The target is a DUF2249 domain-containing protein from the Terrabacteria group.

Target sequence: MSENTQTANSSQTASAPVETLDVRTIVPMNRHTLIFQTFDALSNGAAFELVNDHDPKPLYYQFAAEMPGAFTWDYIERGPAVWRVRIGKPTKATLETESGKVG

Starting minibinder sequence: QKYFKLLGISEEDLEDLDPMLKEGVYYMEEFVEEAKKNPKKGRKYLKIFERFYSSLSPKQKKKFKKFYEKFRKLILSQ

Folding the sequences together gives this model.
């Protein structure tokens, strides 16, 4: 696989069962920390599904700025009432995660 | 819990915002707090919200502009 780390947004991640994090029931000021805790705990190649009551655009721009090439982002459901995004760690970024990324 | 102490706004100020824009304001408060501890992070936080703001519809920009400008001033004054 050639797409490691160079700003590649690999939008095509299949399919193992993934954990769901539904933040609609969580007070807004606590959602951000919980989302990043969930992401940080993922194994390489794993993902979770964020379920939200709006398009999580501010979150996307934070991921894009802080972890370019080190996350995947795939809309599964695009509202209007329910927004579901699969957020994961790339399978081909394993080599980079050891060097100076997440930690 | 304290709400928006650093931005100097109340939750009532957000009543006209849709949920996505409200989330943005919650993140702004967190970013201002972190930038006070680590001012160098402030430039990245400005870029995040510059791109977010640029992605908004004209109607959303009108509603969000005052919060965004207050955020910018706070980060730049750190």
């Amino acid at each position: 696989m050639s797409e490691n780390t160079q700003t590649a947004n690999s939008s095509q991640t299949a399919s193992a069962p993934v954990e769901t994090l539904d933040v609609r029931t969580i007070v807004p000021m606590n959602r951000h920390t919980l989302i990043f805790q969930t992401f940080d705990a993922l194994s390489n190649g794993a993902a979770f599904e964020l379920v939200n009551d709006h398009d999580p655009k501010p979150l996307y721009y934070q991921f894009a700025a802080e972890m370019p090439g080190a996350f995947t982002w795939d809309y599964i459901e695009r509202g209007p009432a329910v927004w579901r995004v699969r957020i994961g760690k790339p399978t081909k970024a394993t080599l980079e995660t050891e060097s100076g990324k997440v930690g | 819990q304290k709400y928006f102490k650093l931005l100097g706004i109340s939750e009532e100020d957000l009543e006209d915002l849709d949920p996505m824009l409200k989330e943005g304001v919650y993140y702004m408060e967190e970013f201002v707090e972190e930038a006070k501890k680590n001012p160098k992070k402030g430039r990245k936080y400005l870029k995040i919200f510059e791109r977010f703001y640029s992605s908004l519809s004209p109607k959303q920009k009108k509603k969000f502009k005052k919060f965004y400008e207050k955020f910018r001033k706070l980060i730049l004054s750190q």

All structures and binding effects here are computed predictions, not experimental measurements.

Step 1 makes F31Y+K36Q in the binder, and predicted affinity holds about level. On binder helix 2, F31 rests against target Q62; tyrosine keeps that contact and adds a hydrogen bond, with no evident net benefit. Binder position 36 makes no steady contact either way, and binder K44 leaves target A65. The starting design remains the parent sequence.

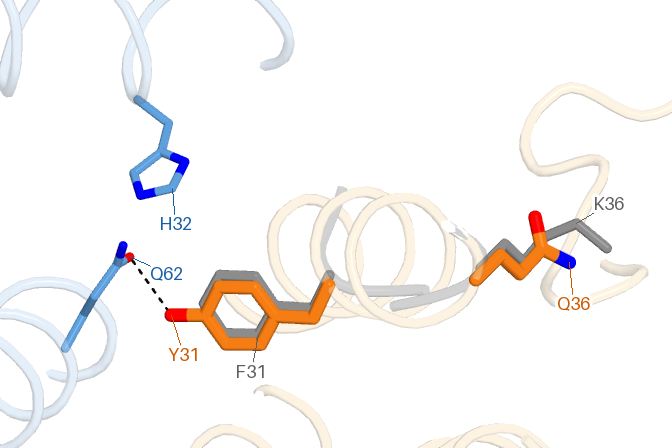
F31Y+K36Q with target H32 and Q62, showing old side chains in gray, new ones in orange and target residues in blue. Here and below, any dashes link polar atoms that lie close in one sampled model; the text counts only contacts that most of the models share.

Step 2 tries M20Q+E30T+S55L, and predicted affinity falls sharply. In the parent sequence, M20 lies against target H54, D55 and K57, E30 hydrogen-bonds to target H32, and S55 hydrogen-bonds to target K57. The variant has no reliable modelled placement. Losing methionine's nonpolar surface or serine's hydroxyl could be responsible, but the effects cannot be separated.

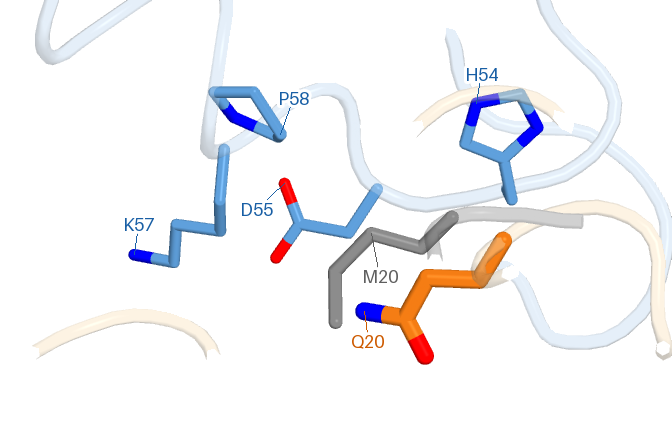
M20Q with target H54, D55, K57 and P58.

Step 3, Q1S+E30K+K44N, leaves predicted affinity essentially unchanged and is not kept. Binder K30 still touches target H32 but lacks glutamate's hydrogen bond. On binder helix 3, the shorter N44 only grazes target A65 and E66, while binder position 1 stays uninvolved. Neither the E30 bond nor the K44 packing appears essential.

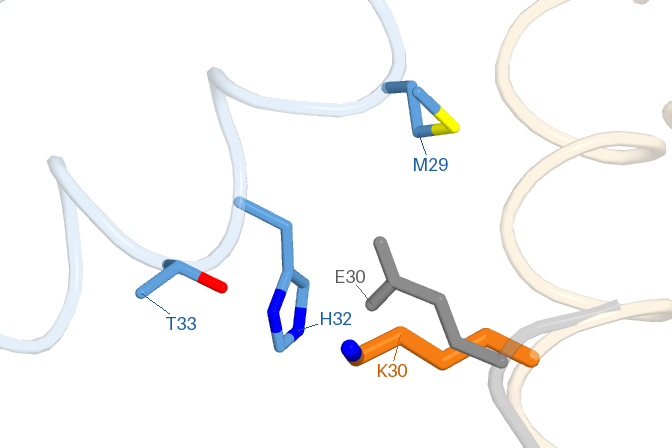
E30K with target M29, H32 and T33.

With E30K+K44M+R51M in step 4, predicted affinity falls steeply. Binder M44 touches target A65 and E66, and M51 takes over arginine's contact with target Y61, but K30 disengages. Binder Y27 gains a bond to target H32 while losing L59, and binder M20 loses target D55 and K57. Since E30K was tolerated in step 3, suspicion rests on the new methionines or the combination.

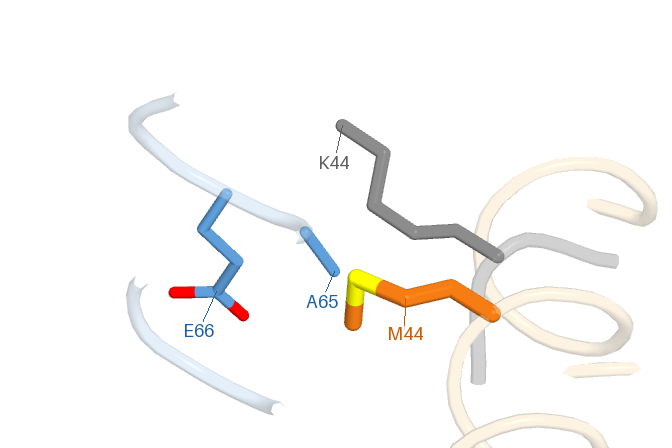
K44M with target A65 and E66.

Step 5 introduces Y3L+P19L+Y45M and brings a large fall in predicted affinity. Replacing the binder's loop residue Y3 removes its contact with target M29. L19 meets target H54 as proline did, and position 45 still only brushes target E66. Binder S55 also loses its backbone hydrogen bond with target K57, and binder K44 leaves target A65, suggesting a shift in how the binder sits.

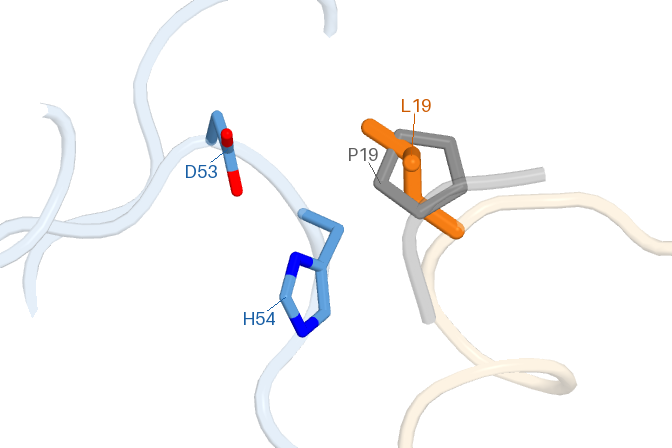
P19L with target D53 and H54.

In step 6, E30Q+I48L, predicted affinity falls far below that of the parent sequence. On binder helix 3, I48 spans target Y61, Q62 and A65, whereas leucine reaches only A65. Q30 touches target H32 without a hydrogen bond, and binder S55 loses its backbone bond. Given the tolerance at position 30 in step 3, isoleucine's branching probably matters for fitting this target helix.

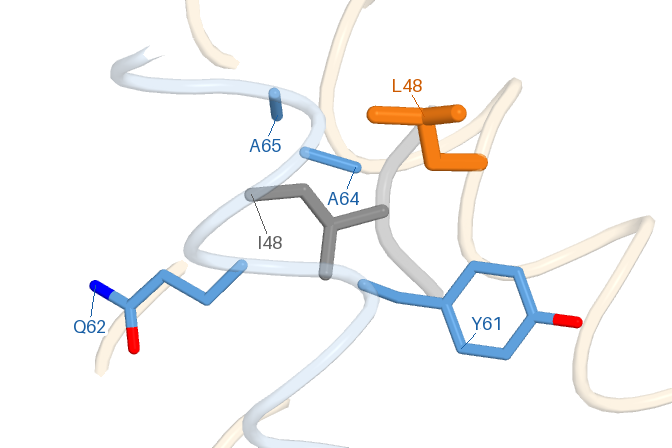
I48L with target Y61, Q62, A64 and A65.

Step 7 makes Y27Q+K63A, and predicted affinity rises. On binder helix 2, Y27 lay against target H32, P58 and L59. Glutamine keeps the H32 and P58 contacts and hydrogen-bonds to target Q62 and the P58 backbone. Binder E23 gains a bond to target H32 as binder E30 lets go, and binder K44 forms a salt bridge with target E66.

Position 63, on binder helix 4, has no steady target contact. The likelier cause is therefore the slimmer glutamine, whose amide can both donate and accept hydrogen bonds, although it is not tested alone. Both mutations enter the parent sequence.

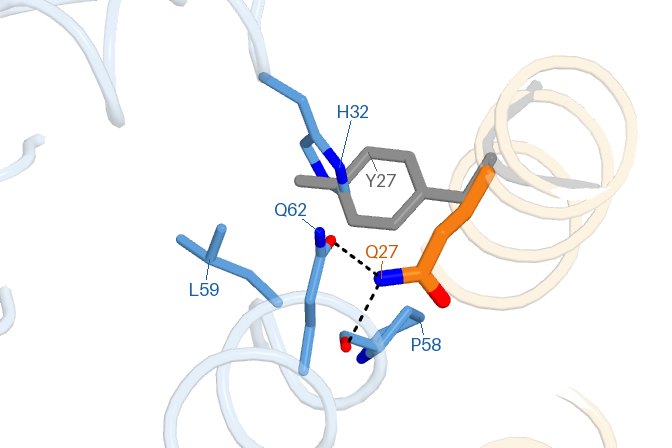
Y27Q with target H32, P58, L59 and Q62.

Step 8 tests E23D+Q27H+F31S, and predicted affinity falls heavily. The shorter D23 still bonds to target H32 and H54 but no longer reaches P56, P58 or the L59 backbone. Binder H27 bonds to target H32 and Q62 but misses the P58 backbone, and binder S31 gives up the packing on target Q62. Bonds to the histidines seem insufficient without the surrounding fit.

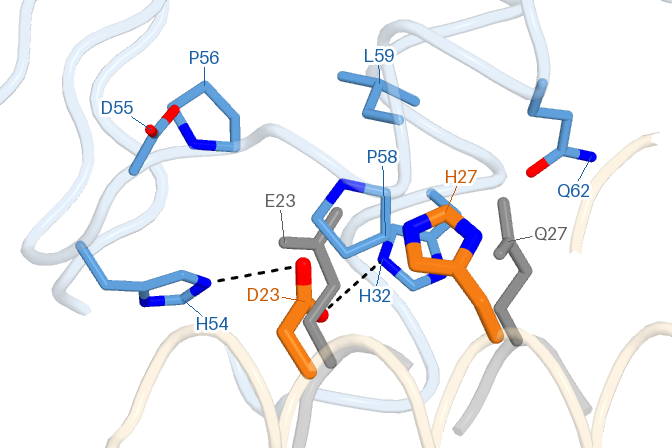
E23D+Q27H with target H32, H54, P56, P58, L59 and Q62.

P19E+M20E+G24A, in step 9, produces a steep fall in predicted affinity. Nonpolar contacts on binder helix 2 give way to carboxylates, with E19 near target D53 and E20 near target D55. Repulsion plausibly outweighs the new salt bridges from E20 to target K57 and from binder E23 to target R31. Binder A24, like glycine, hardly reaches target P58.

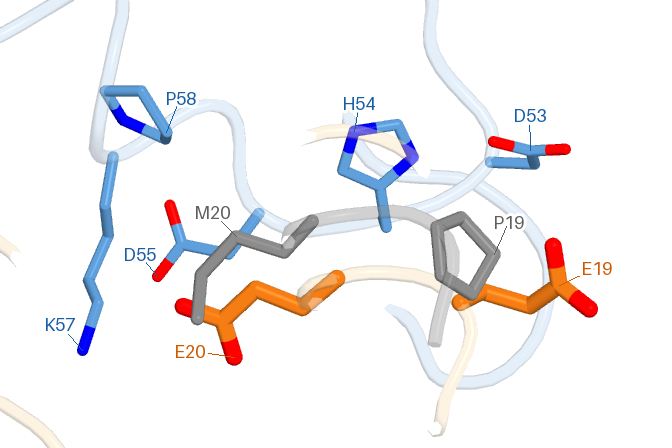
P19E+M20E with target D53, H54, D55, K57 and P58.

Step 10 combines Y3P+F31Y+Y68F, and predicted affinity falls sharply. Binder Y31 stays against target Q62, P3 skims target M29, and position 68 remains off the interface. Binder K44 loses its packing with target E66. These small contact changes do not explain so large a fall.

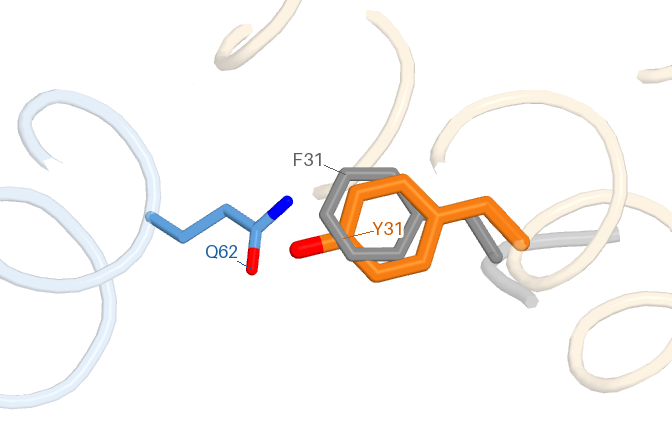
F31Y with target Q62.

For P19A+I48G in step 11, predicted affinity falls a long way, and the bound arrangement is uncertain. Glycine removes the whole side chain that covered target Y61, Q62 and A65, and it may also loosen binder helix 3. Alanine replaces the proline ring that met target H54, which could contribute too.

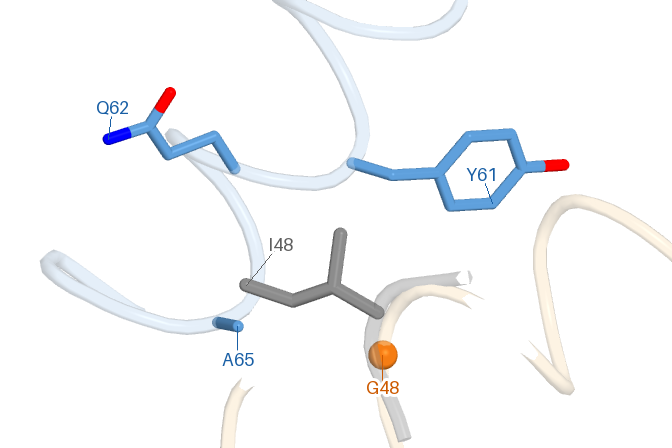
I48G overlaid on the parent pose, with target Y61, Q62 and A65.

Step 12 applies M20T+I48E, with another large fall in predicted affinity and no dependable model of the complex. Threonine probably lacks methionine's reach across target H54, D55, K57 and P58. Glutamate would put a charge where isoleucine packed against the target's Y61 ring and A65 methyl group, a likely mismatch.

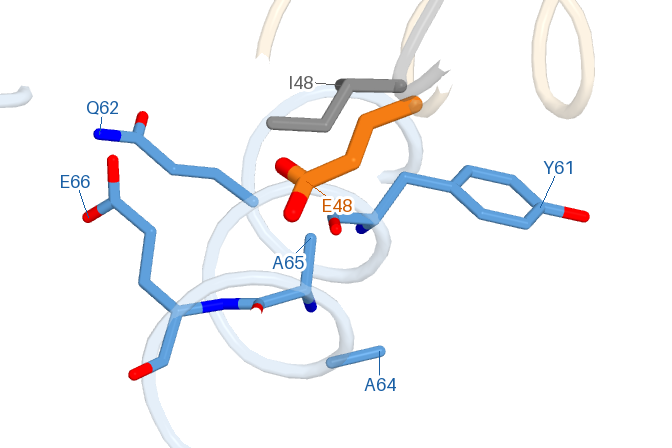
I48E overlaid on the parent pose, with target Y61, Q62, A65 and E66.

Step 13 is P19K+Y45F+F52L, and predicted affinity falls greatly. On binder helix 3, F52 had offered a broad ring to target K57, P58 and Y61, which leucine may cover poorly. Binder P19 had touched target H54, while binder Y45 was marginal. The variant cannot be placed with confidence, so this reading rests on the old contacts.

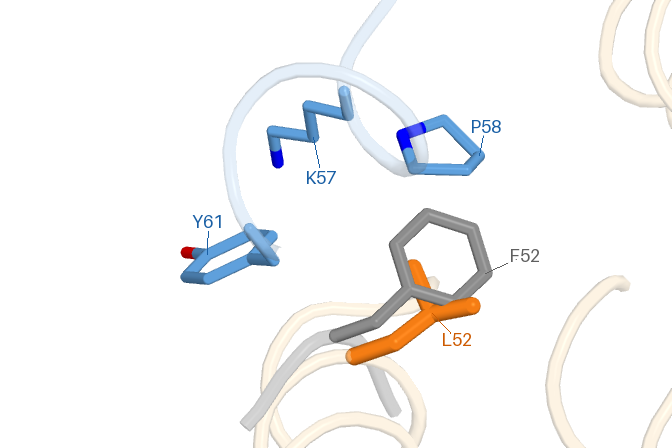
F52L overlaid on the parent pose, with target K57, P58 and Y61.

Under E23P+F31L in step 14, predicted affinity falls steeply, and no trustworthy binding geometry emerges. Proline cannot reproduce glutamate's hydrogen bonds to target H32, H54 and the L59 backbone, and it may distort binder helix 2. F31L also removes the ring that rested on target Q62.

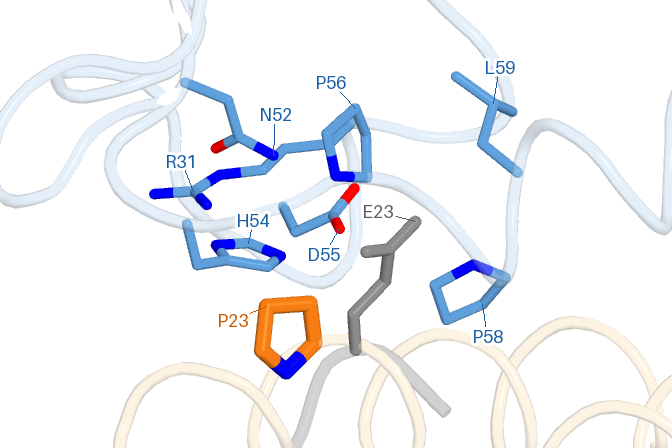
E23P with target R31, N52, H54, P56, P58 and L59.

Step 15 makes Q27Y+S55G, and predicted affinity falls. Tyrosine regains target L59 but forfeits the bonds to target Q62 and the P58 backbone, and target H32 switches its hydrogen bond from binder E23 back to E30. Binder G55 loses target K57 and Y61. The result fits a preference for Q27, though losing serine could also account for it.

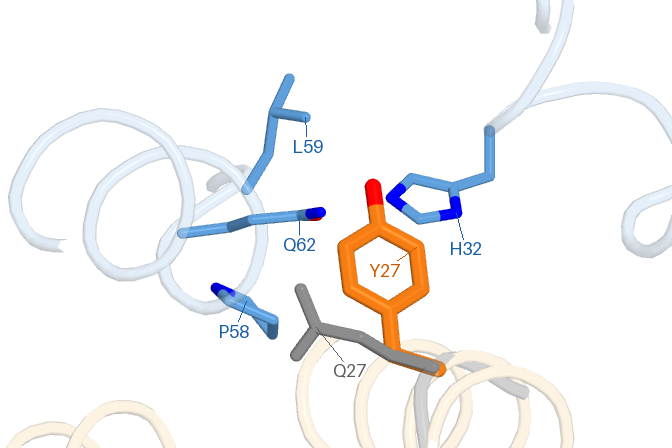
Q27Y with target H32, P58, L59 and Q62.

Step 16, E23R+E30S+R51L, gives a severe fall in predicted affinity and leaves the binder's placement unresolved. Arginine brings extra length and the opposite charge to glutamate's site at target H32 and H54, near target R31, which probably suits it poorly. Binder E30 was barely engaged, but replacing R51 against target Y61 may add to the loss.

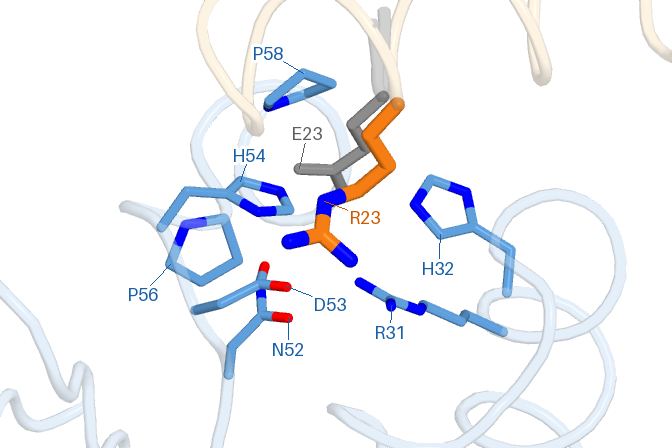
E23R overlaid on the parent pose, with target R31, H32, H54 and P58.

With K2N+L14V+E30R in step 17, predicted affinity rises. Where binder E30 only skimmed target M29 and H32, the longer arginine lies against H32 and hydrogen-bonds to it. Target M29 loses binder position 2 but gains binder E29, and the binder's K44 salt bridge disappears. Position 14, on binder helix 1, stays out of contact. R30 is the most direct explanation, though it is not isolated, and all three mutations join the parent sequence.

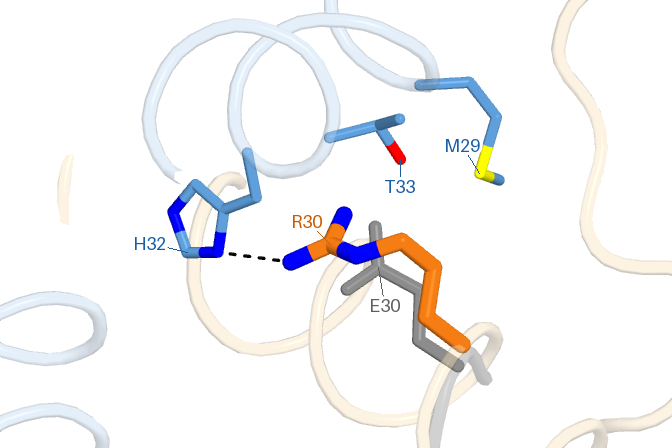
E30R with target M29, H32 and T33.

Step 18 tries D13E+K41I+Y45K, and predicted affinity falls. Binder K45 turns a glancing contact with target E66 into a salt bridge, while binder positions 13 and 41 remain unengaged. Binder E23, however, loses target P56 and its bond to the L59 backbone. The gain at the edge may not repay that disturbance at the centre.

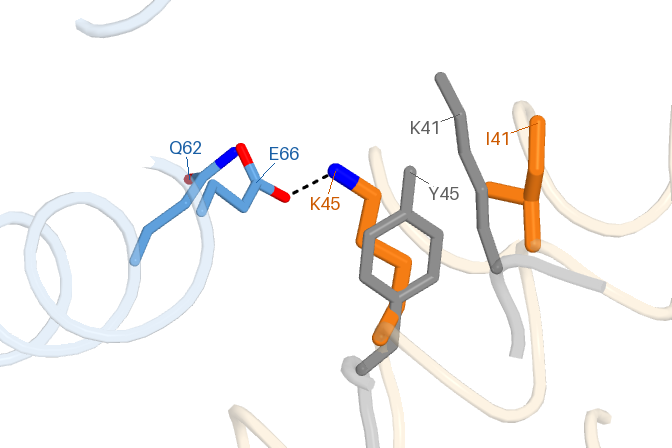
K41I+Y45K with target Q62 and E66.

After D13E+A35G+K65R in step 19, predicted affinity is about the same. These positions, on binder helices 1, 2 and 4, make no lasting target contact before or after mutation, which fits the lack of effect. The parent sequence is retained.

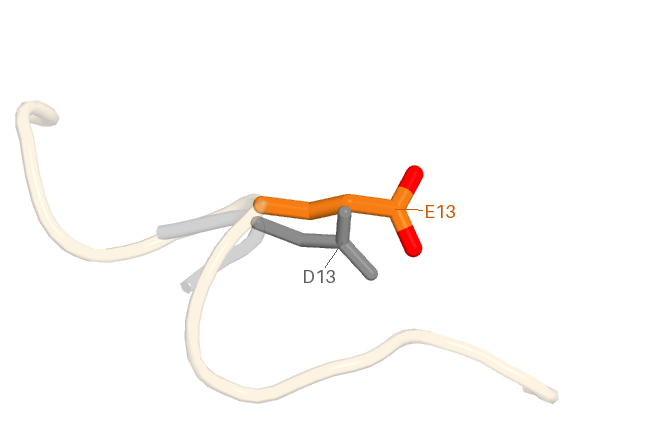
D13E, with no target residue close enough to draw.

The best design overall carries K2N+L14V+Y27Q+E30R+K63A, from steps 7 and 17. Its predicted affinity is higher than that of the starting design, and its interface is modelled with confidence.

Final sequence: QNYFKLLGISEEDVEDLDPMLKEGVYQMERFVEEAKKNPKKGRKYLKIFERFYSSLSPKQKKAFKKFYEKFRKLILSQ

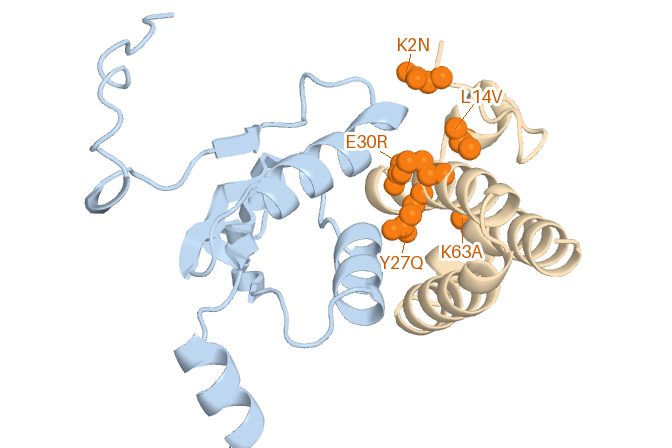
The final complex, with the target pale blue, the binder pale orange and side chains that differ from the start as orange spheres.

Against this target, the predictions favor a polar centre on binder helix 2 with close packing around it, although every preference is inferred from mutations made in groups. Glutamate at binder position 23 reaches target H32, H54 and the L59 backbone. Glutamine at 27 bonds to target Q62 and the P58 backbone, and alongside it, arginine at the more tolerant position 30 engages target H32.

Around that centre, the favored binder residues are nonpolar P19 and M20 against target H54 to K57, and aromatic F31 against target Q62. Binder helix 3 is predicted to do best with beta-branched I48 across target Y61, Q62 and A65, aromatic F52 over target K57, P58 and Y61, long R51 beside target Y61, and small, polar S55 bonding to target K57.

The predictions argue against acidic residues near target D53 and D55, against shortening binder E23 or replacing it with proline or arginine, and against shrinking, reshaping or charging binder I48. They also give little reason to pursue salt bridges to target E66 at the expense of the central hydrogen bonds.